# Editing a minibinder against a bacterial NYN domain-containing protein

The target was an NYN domain-containing protein from bacteria.

Target sequence: MRILVDGYNIIRRIPELSVLDRSDMENGREYLIEELSGYRSGKGHAIAVVFDGAGSCHLDNRSCRVKGVTVIYSRQGRSADDVIAALCSEGKADLLITADRELCRRAENAGVPAAAPELFWRKIEEEKFRRMKGLEPEDEDFPSRGYGQKLKRKARKVKNLLSRL

Starting binder sequence: SEIERLIEEIKRGWEEAKRSEEAAYEFLREQMRVLEEMIERSEDEQKKEDYRVMLRLLDRAEKSEPNIRYELKHVLRLIIMILKAMLAQ

Here is the predicted structure of the unmutated complex.
């Protein structure tokens, strides 16, 4: 699954990341990337995280791979939100992680469901715990989960994607 | 400083705490009590909030296990990172 993460949004929403980020912006980003790296390798996801390149003179977005995570910094004159929305419109993401309601709406209009950073962070922590204990990851995707449910189609799609995290 | 002493206490105490589930639970609860006292003594609202983040991490470790020693190690490492970040301010 291709997961797109709103980098500053998740850092601001997760208290332990926010504390690290407050003392030095690199601390929050580095810890986030390390946790994403461990999560993606255990689950086989493709993860990209987008940050603002505020104050950047670069003409293009910057993209690099750090420990298997794609890290994108927006170019001069372009916000992280605009980069994220463009990636969603281009069909390059299956799930967006952000609490920004306007960005969620933009992604959903492009066919990309969104999930809250707090829920995603909990999944990352749960997966780390399972892997480090030597237990096999449990299958969280039940084939019959969609039958008979009264959830809205959109809510059901998000729930199914979250179960595969 | 008080924070530096807490960092050293965590490092030293973990060596005994990792020996059993019972020792880990006792050490976890001891650290929660220490943080609660630090919150009560602090007049710095930002430090209080940072200590509360650490309390929440310990509380989640206590409740999320089948193996608390492993979860506690991860949480203590993160708590030390946060304490060092607070010192750098």
């Amino acid at each position: 699954m291709r997961i797109l993460v709103d980098g500053y949004n998740i850092i601001r929403r997760i208290p332990e990341l926010s504390v690290l980020d407050r003392s030095d912006m690199e601390n929050g980003r580095e810890y986030l990337i390390e946790e994403l790296s461990g999560y993606r390798s255990g689950k086989g996801h493709a993860i990209a995280v987008v940050f603002d390149g505020a104050g950047s003179c670069h003409l293009d977005n910057r993209s690099c791979r750090v420990k298997g995570v794609t890290v994108i910094y927006s170019r001069q004159g372009r916000s992280a939100d605009d980069v994220i929305a463009a990636l969603c419109s281009e069909g390059k993401a299956d799930l967006l992680i952000t609490a920004d309601r306007e960005l969620c709406r933009r992604a959903e209009n492009a066919g990309v469901p969104a999930a809250a950073p707090e829920l995603f962070w909990r999944k990352i922590e749960e997966e780390k715990f399972r892997r480090m204990k030597g237990l096999e990851p449990e299958d969280e995707d039940f084939p019959s989960r969609g039958y008979g449910q009264k959830l809205k189609r959109k809510a059901r799609k998000v729930k199914n994607l979250l179960s595969r995290l | 400083s008080e924070i530096e002493r807490l960092i050293e206490e965590i490092k030293r105490g973990w060596e005994e705490a990792k020996r059993s589930e019972e020792a880990a639970y006792e050490f976890l609860r001891e650290q929660m009590r220490v943080l609660e006292e630090m919150i009560e003594r602090s007049e710095d609202e930002q430090k209080k909030e940072d200590y509360r983040v650490m309390l929440r991490l310990l509380d989640r470790a206590e409740k999320s296990e089948p193996n608390i020693r492993y979860e506690l190690k991860h949480v203590l490492r993160l708590i030390i990172m946060i304490l060092k970040a607070m010192l750098a301010q």

Every structure and effect on binding below was computed, so each is a plausible estimate and not a measurement.

## Helices 3 and 4 around target Glu16, Val19 and Leu20

The first mutant carried Q46M/D50Y/Y70V/L78N. On the binder's helix 3, Gln46 lay against target Arg22, while Asp50 formed a salt bridge with that arginine and touched target Val19. On helix 4, Tyr70 met target Met132, and Leu78 rested against target Glu16 and Tyr31. Predicted affinity fell sharply, and the starting design remained the running best. No reliable binding mode emerged. Losing a salt bridge and making a hydrophobic contact polar could both have hurt, but the edits were not tested separately.

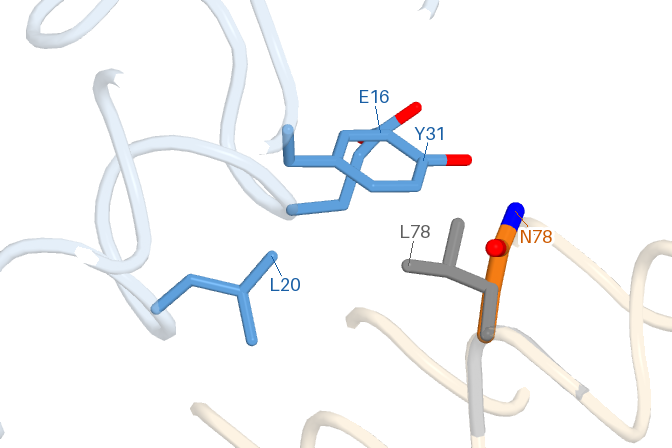
L78N overlaid on the earlier design's pose near target Glu16, Leu20 and Tyr31, with the old side chain gray, the new one orange and target residues blue. Each close-up shows one of several predicted models, with close polar atoms joined by dashes; a bond that most other predictions lack is treated as absent in the text.

I82M changed a helix 4 isoleucine that contacted target Glu16, Val19 and Leu20. The modelled interaction got much stronger, and this mutant became the running best. Met82 touched the same residues, but the binder settled differently: its Ile80 reached target Phe142, its Met81 reached target Pro143, and its Lys84 hydrogen-bonded to that proline's backbone. Methionine is longer and more flexible than the β-branched isoleucine, and it probably fitted this patch better while keeping it hydrophobic.

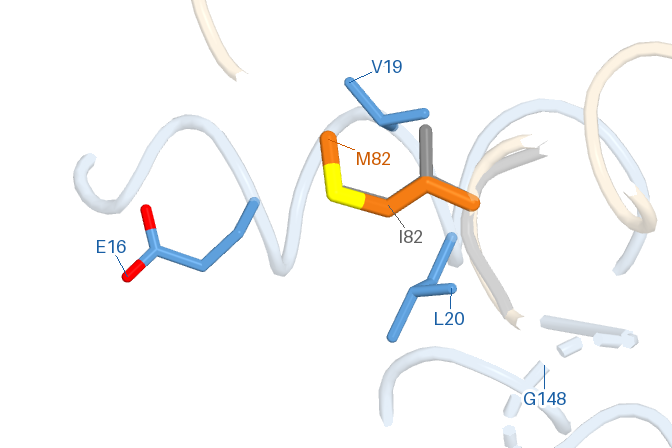
I82M beside target Glu16, Val19 and Leu20, with the old binder overlaid on the new pose.

Next came R19K/E71L/M81L/M82S. Binder Arg19, on helix 1, had no lasting target contact, and binder Glu71 touched target Phe129. Met81 lay among target Tyr31, Pro143 and Tyr147, while Met82 covered target Glu16, Val19 and Leu20. The combination was predicted to be strongly deleterious. Lys19 remained unengaged and both leucines kept their predecessors' partners, but Ser82 only grazed target Val19 and Leu20. New contacts from binder Val53, Lys73 and His74 did not compensate. The small, polar serine was the likeliest cause, although it was not tested alone.

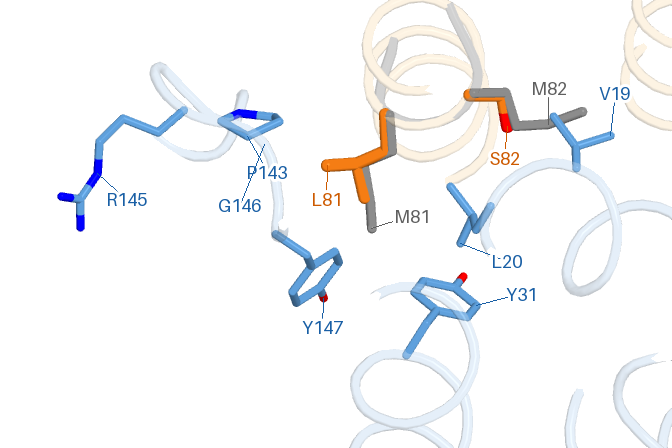
M81L/M82S with target Val19, Leu20, Tyr31, Pro143 and Tyr147.

## Helix 4 and its neighbors, from target Leu20 to the Phe142 loop

I80T put threonine in place of the binder isoleucine that leaned on target Phe142. Predicted affinity was essentially unchanged, so the running best kept Ile80. Thr80 made no consistent contact, the binder moved, and its Met81 and Lys84 lost their contacts with target Pro143. These contacts had all arrived with I82M, so their harmless loss suggested that they were not the main source of that edit's benefit.

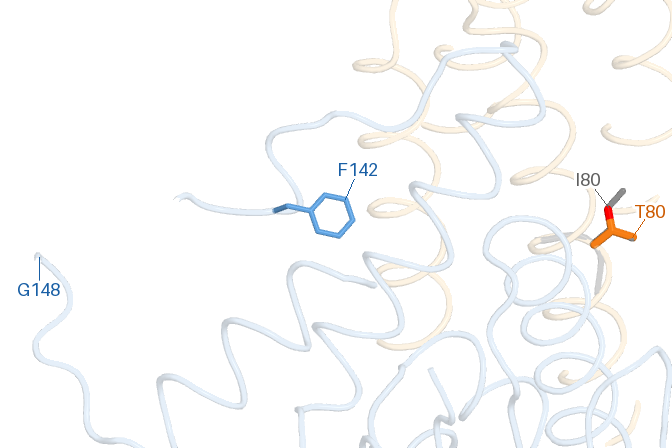
I80T near target Phe142 and Gly148.

In H74Q, the edited residue was a helix 4 histidine that lay along target Lys128 and hydrogen-bonded to it. The edit was predicted to be neutral and was not carried forward. Gln74 touched target Lys128 and Phe129 without the hydrogen bond, and a shift in the pose let binder Lys18 form a salt bridge with target Asp139. Either the hydrogen bond mattered little or the new contacts made up for it.

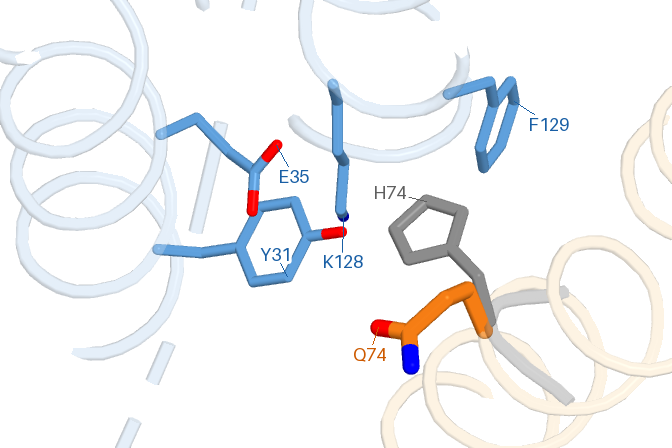
H74Q with target Tyr31, Glu35, Lys128 and Phe129.

A85L enlarged a helix 4 alanine that sat against target Leu20. The modelled interaction became far weaker than that of the running best, and the binder could no longer be placed with confidence. Leucine can suit a hydrophobic neighbor, but only where there is room, and here the helix may have passed too close to the target to accommodate it.

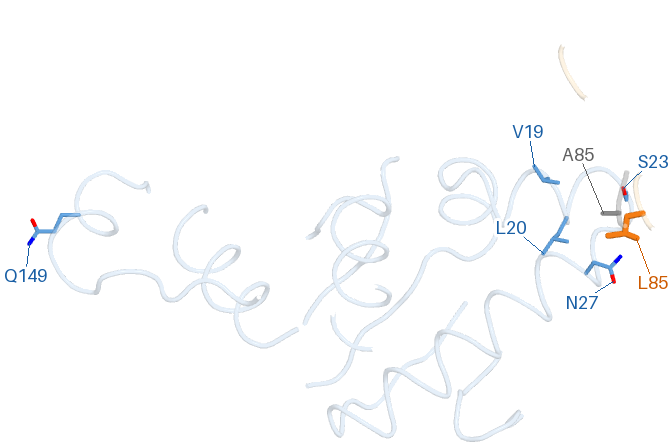
A85L near target Val19, Leu20 and Ser23.

K11F/D50S/E65H/A88G spread edits across the binder. Lys11 on helix 1, Glu65 in a loop and Ala88 on helix 4 only brushed target Phe142, Phe129 and Ser23, respectively. Asp50 touched target Val19 and paired with target Arg22. Predicted affinity fell steeply. Phe11 lay against target Phe142, Ser144 and Arg145, His65 met target Phe129, and Gly88 remained marginal. Ser50 still touched Val19 but offered Arg22 only a hydrogen bond.

The binder also moved, gaining a salt bridge from its Glu8 to target Arg145 and a hydrogen bond from its Trp14 to target Asp139, while its Met81 and Lys84 let go of target Pro143. Binder Glu15 ended up near the equally negative Asp139. That repulsion and the lost Arg22 salt bridge may have outweighed the added contacts.

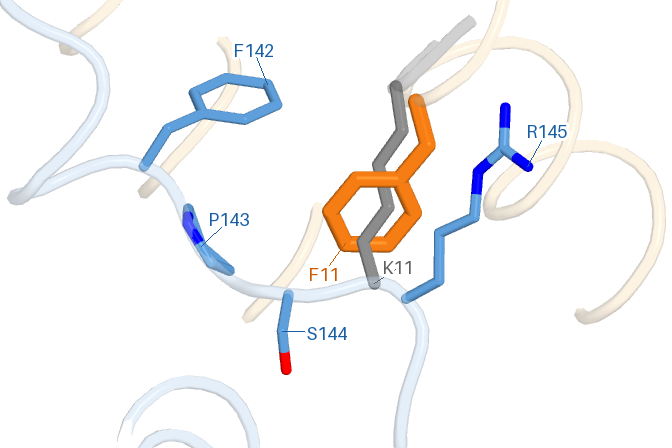
K11F with target Phe142, Pro143, Ser144 and Arg145.

I80V trimmed the binder isoleucine next to target Phe142 by one carbon. This was predicted to be neutral, and the running best stood. Val80 had no persistent partner, and in the altered pose binder His74 lost its hydrogen bond to target Lys128. With both threonine and valine tolerated, position 80 appeared to contribute little in this design.

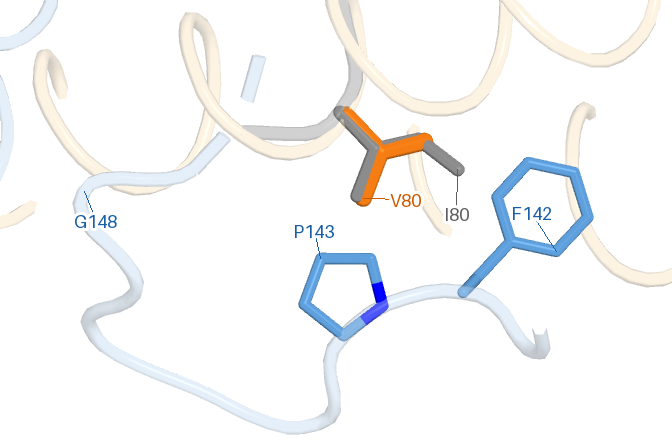
I80V near target Phe142 and Pro143.

M82Q exchanged the binder methionine facing target Glu16, Val19 and Leu20 for glutamine. A large fall in predicted affinity followed, with no dependable pose to inspect. Glutamine has roughly methionine's length but ends in a polar amide, which is costly to bury against valine and leucine. Together with I82M, this suggested that position 82 needed both a suitable shape and a nonpolar surface.

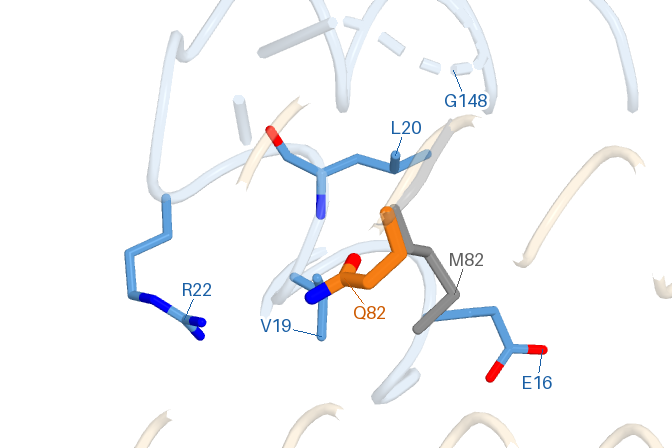
M82Q overlaid on the earlier design's pose, beside target Glu16, Val19 and Leu20.

## The two ends of helix 4

P66D/Y70P/E71A/A85S altered both ends of helix 4 and the loop leading into it. Binder Pro66 had no stable contact, while Tyr70 touched target Met132 and hydrogen-bonded to the backbone of target Leu135. Glu71 met target Phe129, and Ala85 met target Leu20. The set was predicted to be beneficial, and all four edits joined Met82 in the running best.

Asp66 now lay against target Lys133, Pro70 against target Met132 and Pro137, and Ala71 against target Phe129. Ser85 hydrogen-bonded to target Ser23 and to the backbone of target Val19 and Leu20. Elsewhere, binder Arg60, Ser64 and Lys73 gained contacts with target Glu125, Phe129 and the Glu138 backbone, respectively. Serine plausibly supplied a useful hydroxyl in a space too tight for leucine, and proline is often comfortable in the first turn of a helix. No single edit could be given the credit, however.

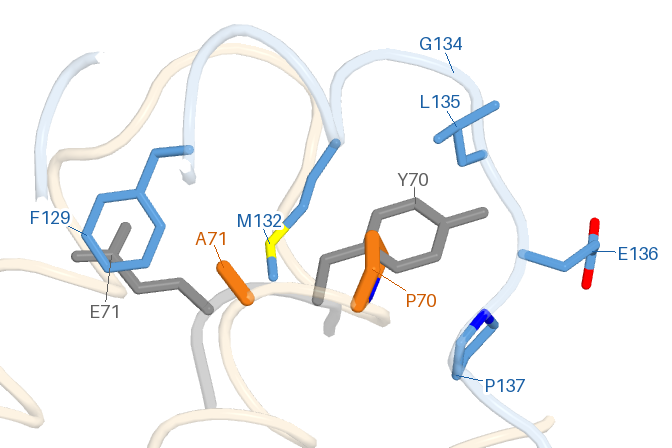
Y70P/E71A with target Phe129, Met132, Leu135 and Pro137.

K84Q removed the charge from a binder lysine that hydrogen-bonded to the backbone of target Pro143 and Ser144 and touched target Gly146. The modelled interaction was about as strong as in the new running best, and Lys84 was retained. Gln84 kept only the bond to Pro143, so neither the positive charge nor the other contacts seemed essential.

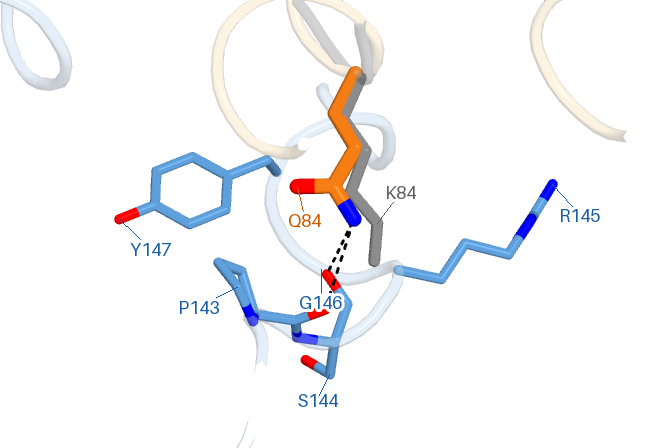
K84Q alongside the target loop from Pro143 to Tyr147.

Another mutant combined R60K/R77K/M82S/K84R. Binder Arg60 formed salt bridges with target Glu16 and Glu125, and Arg77 paired with target Glu140 while lying across target Phe142 and Pro143. Met82 occupied its patch at target Glu16, Val19 and Leu20, and Lys84 bonded to the target backbone at Pro143 and Ser144. Predicted affinity dropped a long way. Lys60 preserved the salt bridges and Arg84 the backbone bonds, but Lys77 lost Glu140, binder Ile80 lost Pro143, and Ser82 hardly reached Val19 and Leu20. Serine at position 82 was again the leading suspect, though the broken salt bridge may have added to the cost.

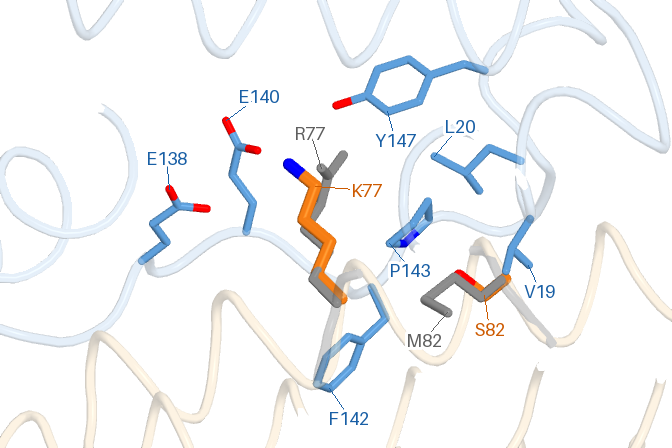
R77K/M82S with target Val19, Leu20, Glu140, Phe142 and Pro143.

L57Y/P70A/M82G/S85T changed binder Leu57, which touched target Glu16 from helix 3, and Pro70, which touched target Met132 and Pro137. It also replaced Met82 and Ser85, which engaged target Val19 and Leu20 through packing and backbone hydrogen bonds, respectively. This mutant was predicted to be highly deleterious and gave no trustworthy pose. Glycine removes the side chain at position 82 and tends to destabilize helices, which made it a likely cause. The extra bulk at positions 57 and 85 could also have crowded the interface.

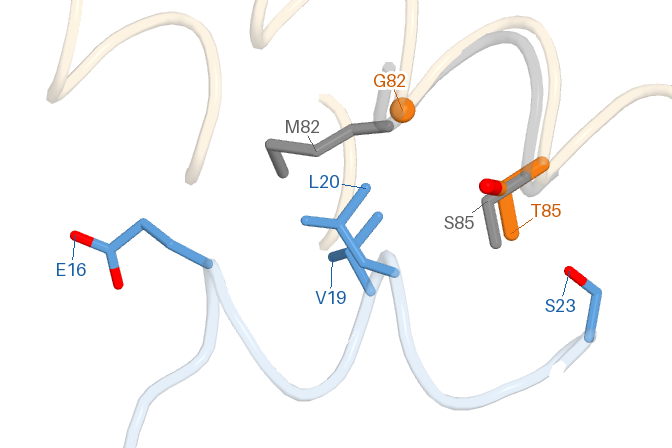
M82G/S85T near target Glu16, Val19, Leu20 and Ser23.

## Helix 3, the connecting loop and the interface rim

In R56F/S64I/E65L/M81I, binder Arg56 and Glu65 had made only glancing contact with target Pro15 and Lys133, respectively. Ser64 had rested on target Phe129, and Met81 on target Leu20, Tyr31 and Tyr147. The modelled interaction weakened greatly. The binder's placement was too uncertain for contacts to explain why. A branched residue at position 81 may have fitted poorly, or the hydrophobic replacements may have disturbed the binder's loop.

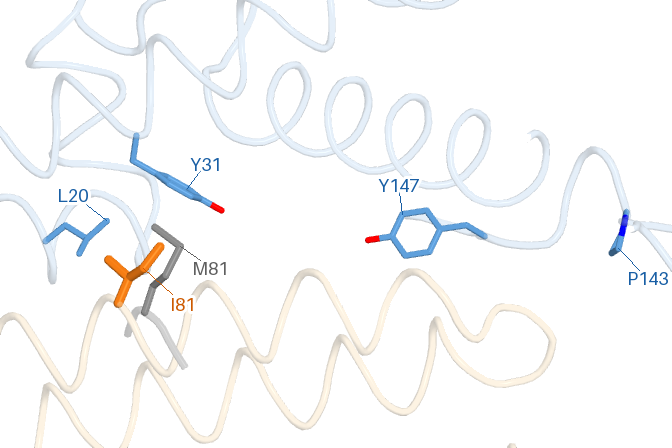
M81I among target Leu20, Tyr31, Pro143 and Tyr147.

R60Y placed an aromatic ring where the helix 3 arginine had bridged target Glu16 and Glu125. Predicted affinity fell, and the running best kept Arg60. Tyr60 lay against target Glu125 and Phe129 but could form no salt bridges. The binder also shifted, so that its Lys11 and Trp14 left target Phe142, and Trp14 left target Pro137 as well. A positive charge probably suited this acidic spot better than a neutral ring.

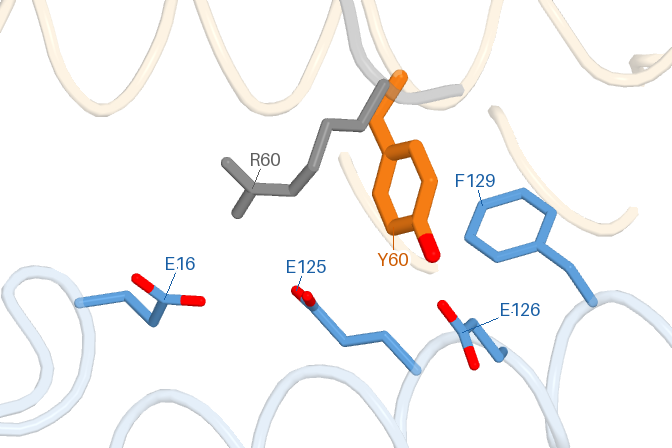
R60Y with target Glu16, Glu125 and Phe129.

M86Y replaced a helix 4 methionine that just skimmed target Val19. The edit was predicted to be strongly deleterious. Tyr86 found no regular partner, and the pose changed: binder Val53 gained target Val19, but Lys11 and Trp14 again lost their contacts with the target loop. The local contacts did not explain so large an effect, although the rigid ring may have disturbed how the helices sat against the target.

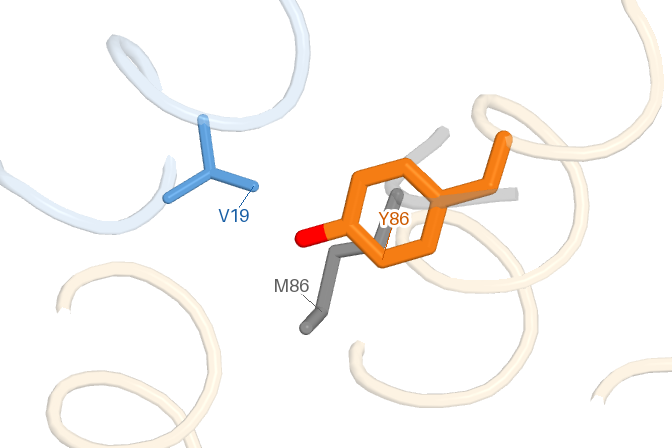
M86Y near target Val19.

## The whole interface

The best design overall carried P66D/Y70P/E71A/I82M/A85S. Its predicted affinity was far above that of the starting design, and its interface was modelled with confidence.

Final binder sequence: SEIERLIEEIKRGWEEAKRSEEAAYEFLREQMRVLEEMIERSEDEQKKEDYRVMLRLLDRAEKSEDNIRPALKHVLRLIIMMLKSMLAQ

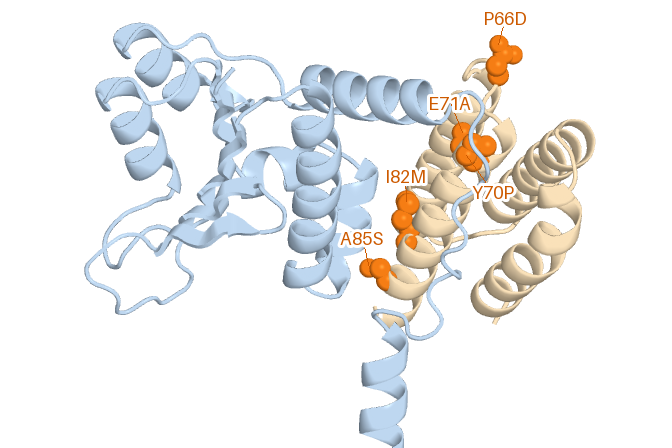
The whole final complex, with the target pale blue, the binder pale orange and the side chains that differ from the start shown as orange spheres.

The predictions favored a binder whose helix 4 laid hydrophobic side chains, Leu78, Met81 and Met82, over the patch formed by target Glu16, Val19, Leu20 and Tyr31. The clearest preference was for a long, flexible, nonpolar residue at position 82, where methionine far outperformed both isoleucine and glutamine. Nearby, position 85 favored a small residue, either alanine or a serine able to reach the target backbone.

Around that patch, the predictions favored complementary charges: a positive residue at binder position 60 between target Glu16 and Glu125 and, less certainly, Asp50 opposite target Arg22 and Arg77 opposite target Glu140. The compact Pro70 and Ala71 suited the target surface around Phe129 and Met132, though they were only tested in groups. Binder positions 74, 80 and 84 tolerated the single edits tried, despite their visible contacts. The changes to avoid, by these predictions, were polar or tiny residues at position 82, bulk at position 85, and tyrosine at position 60 or 86.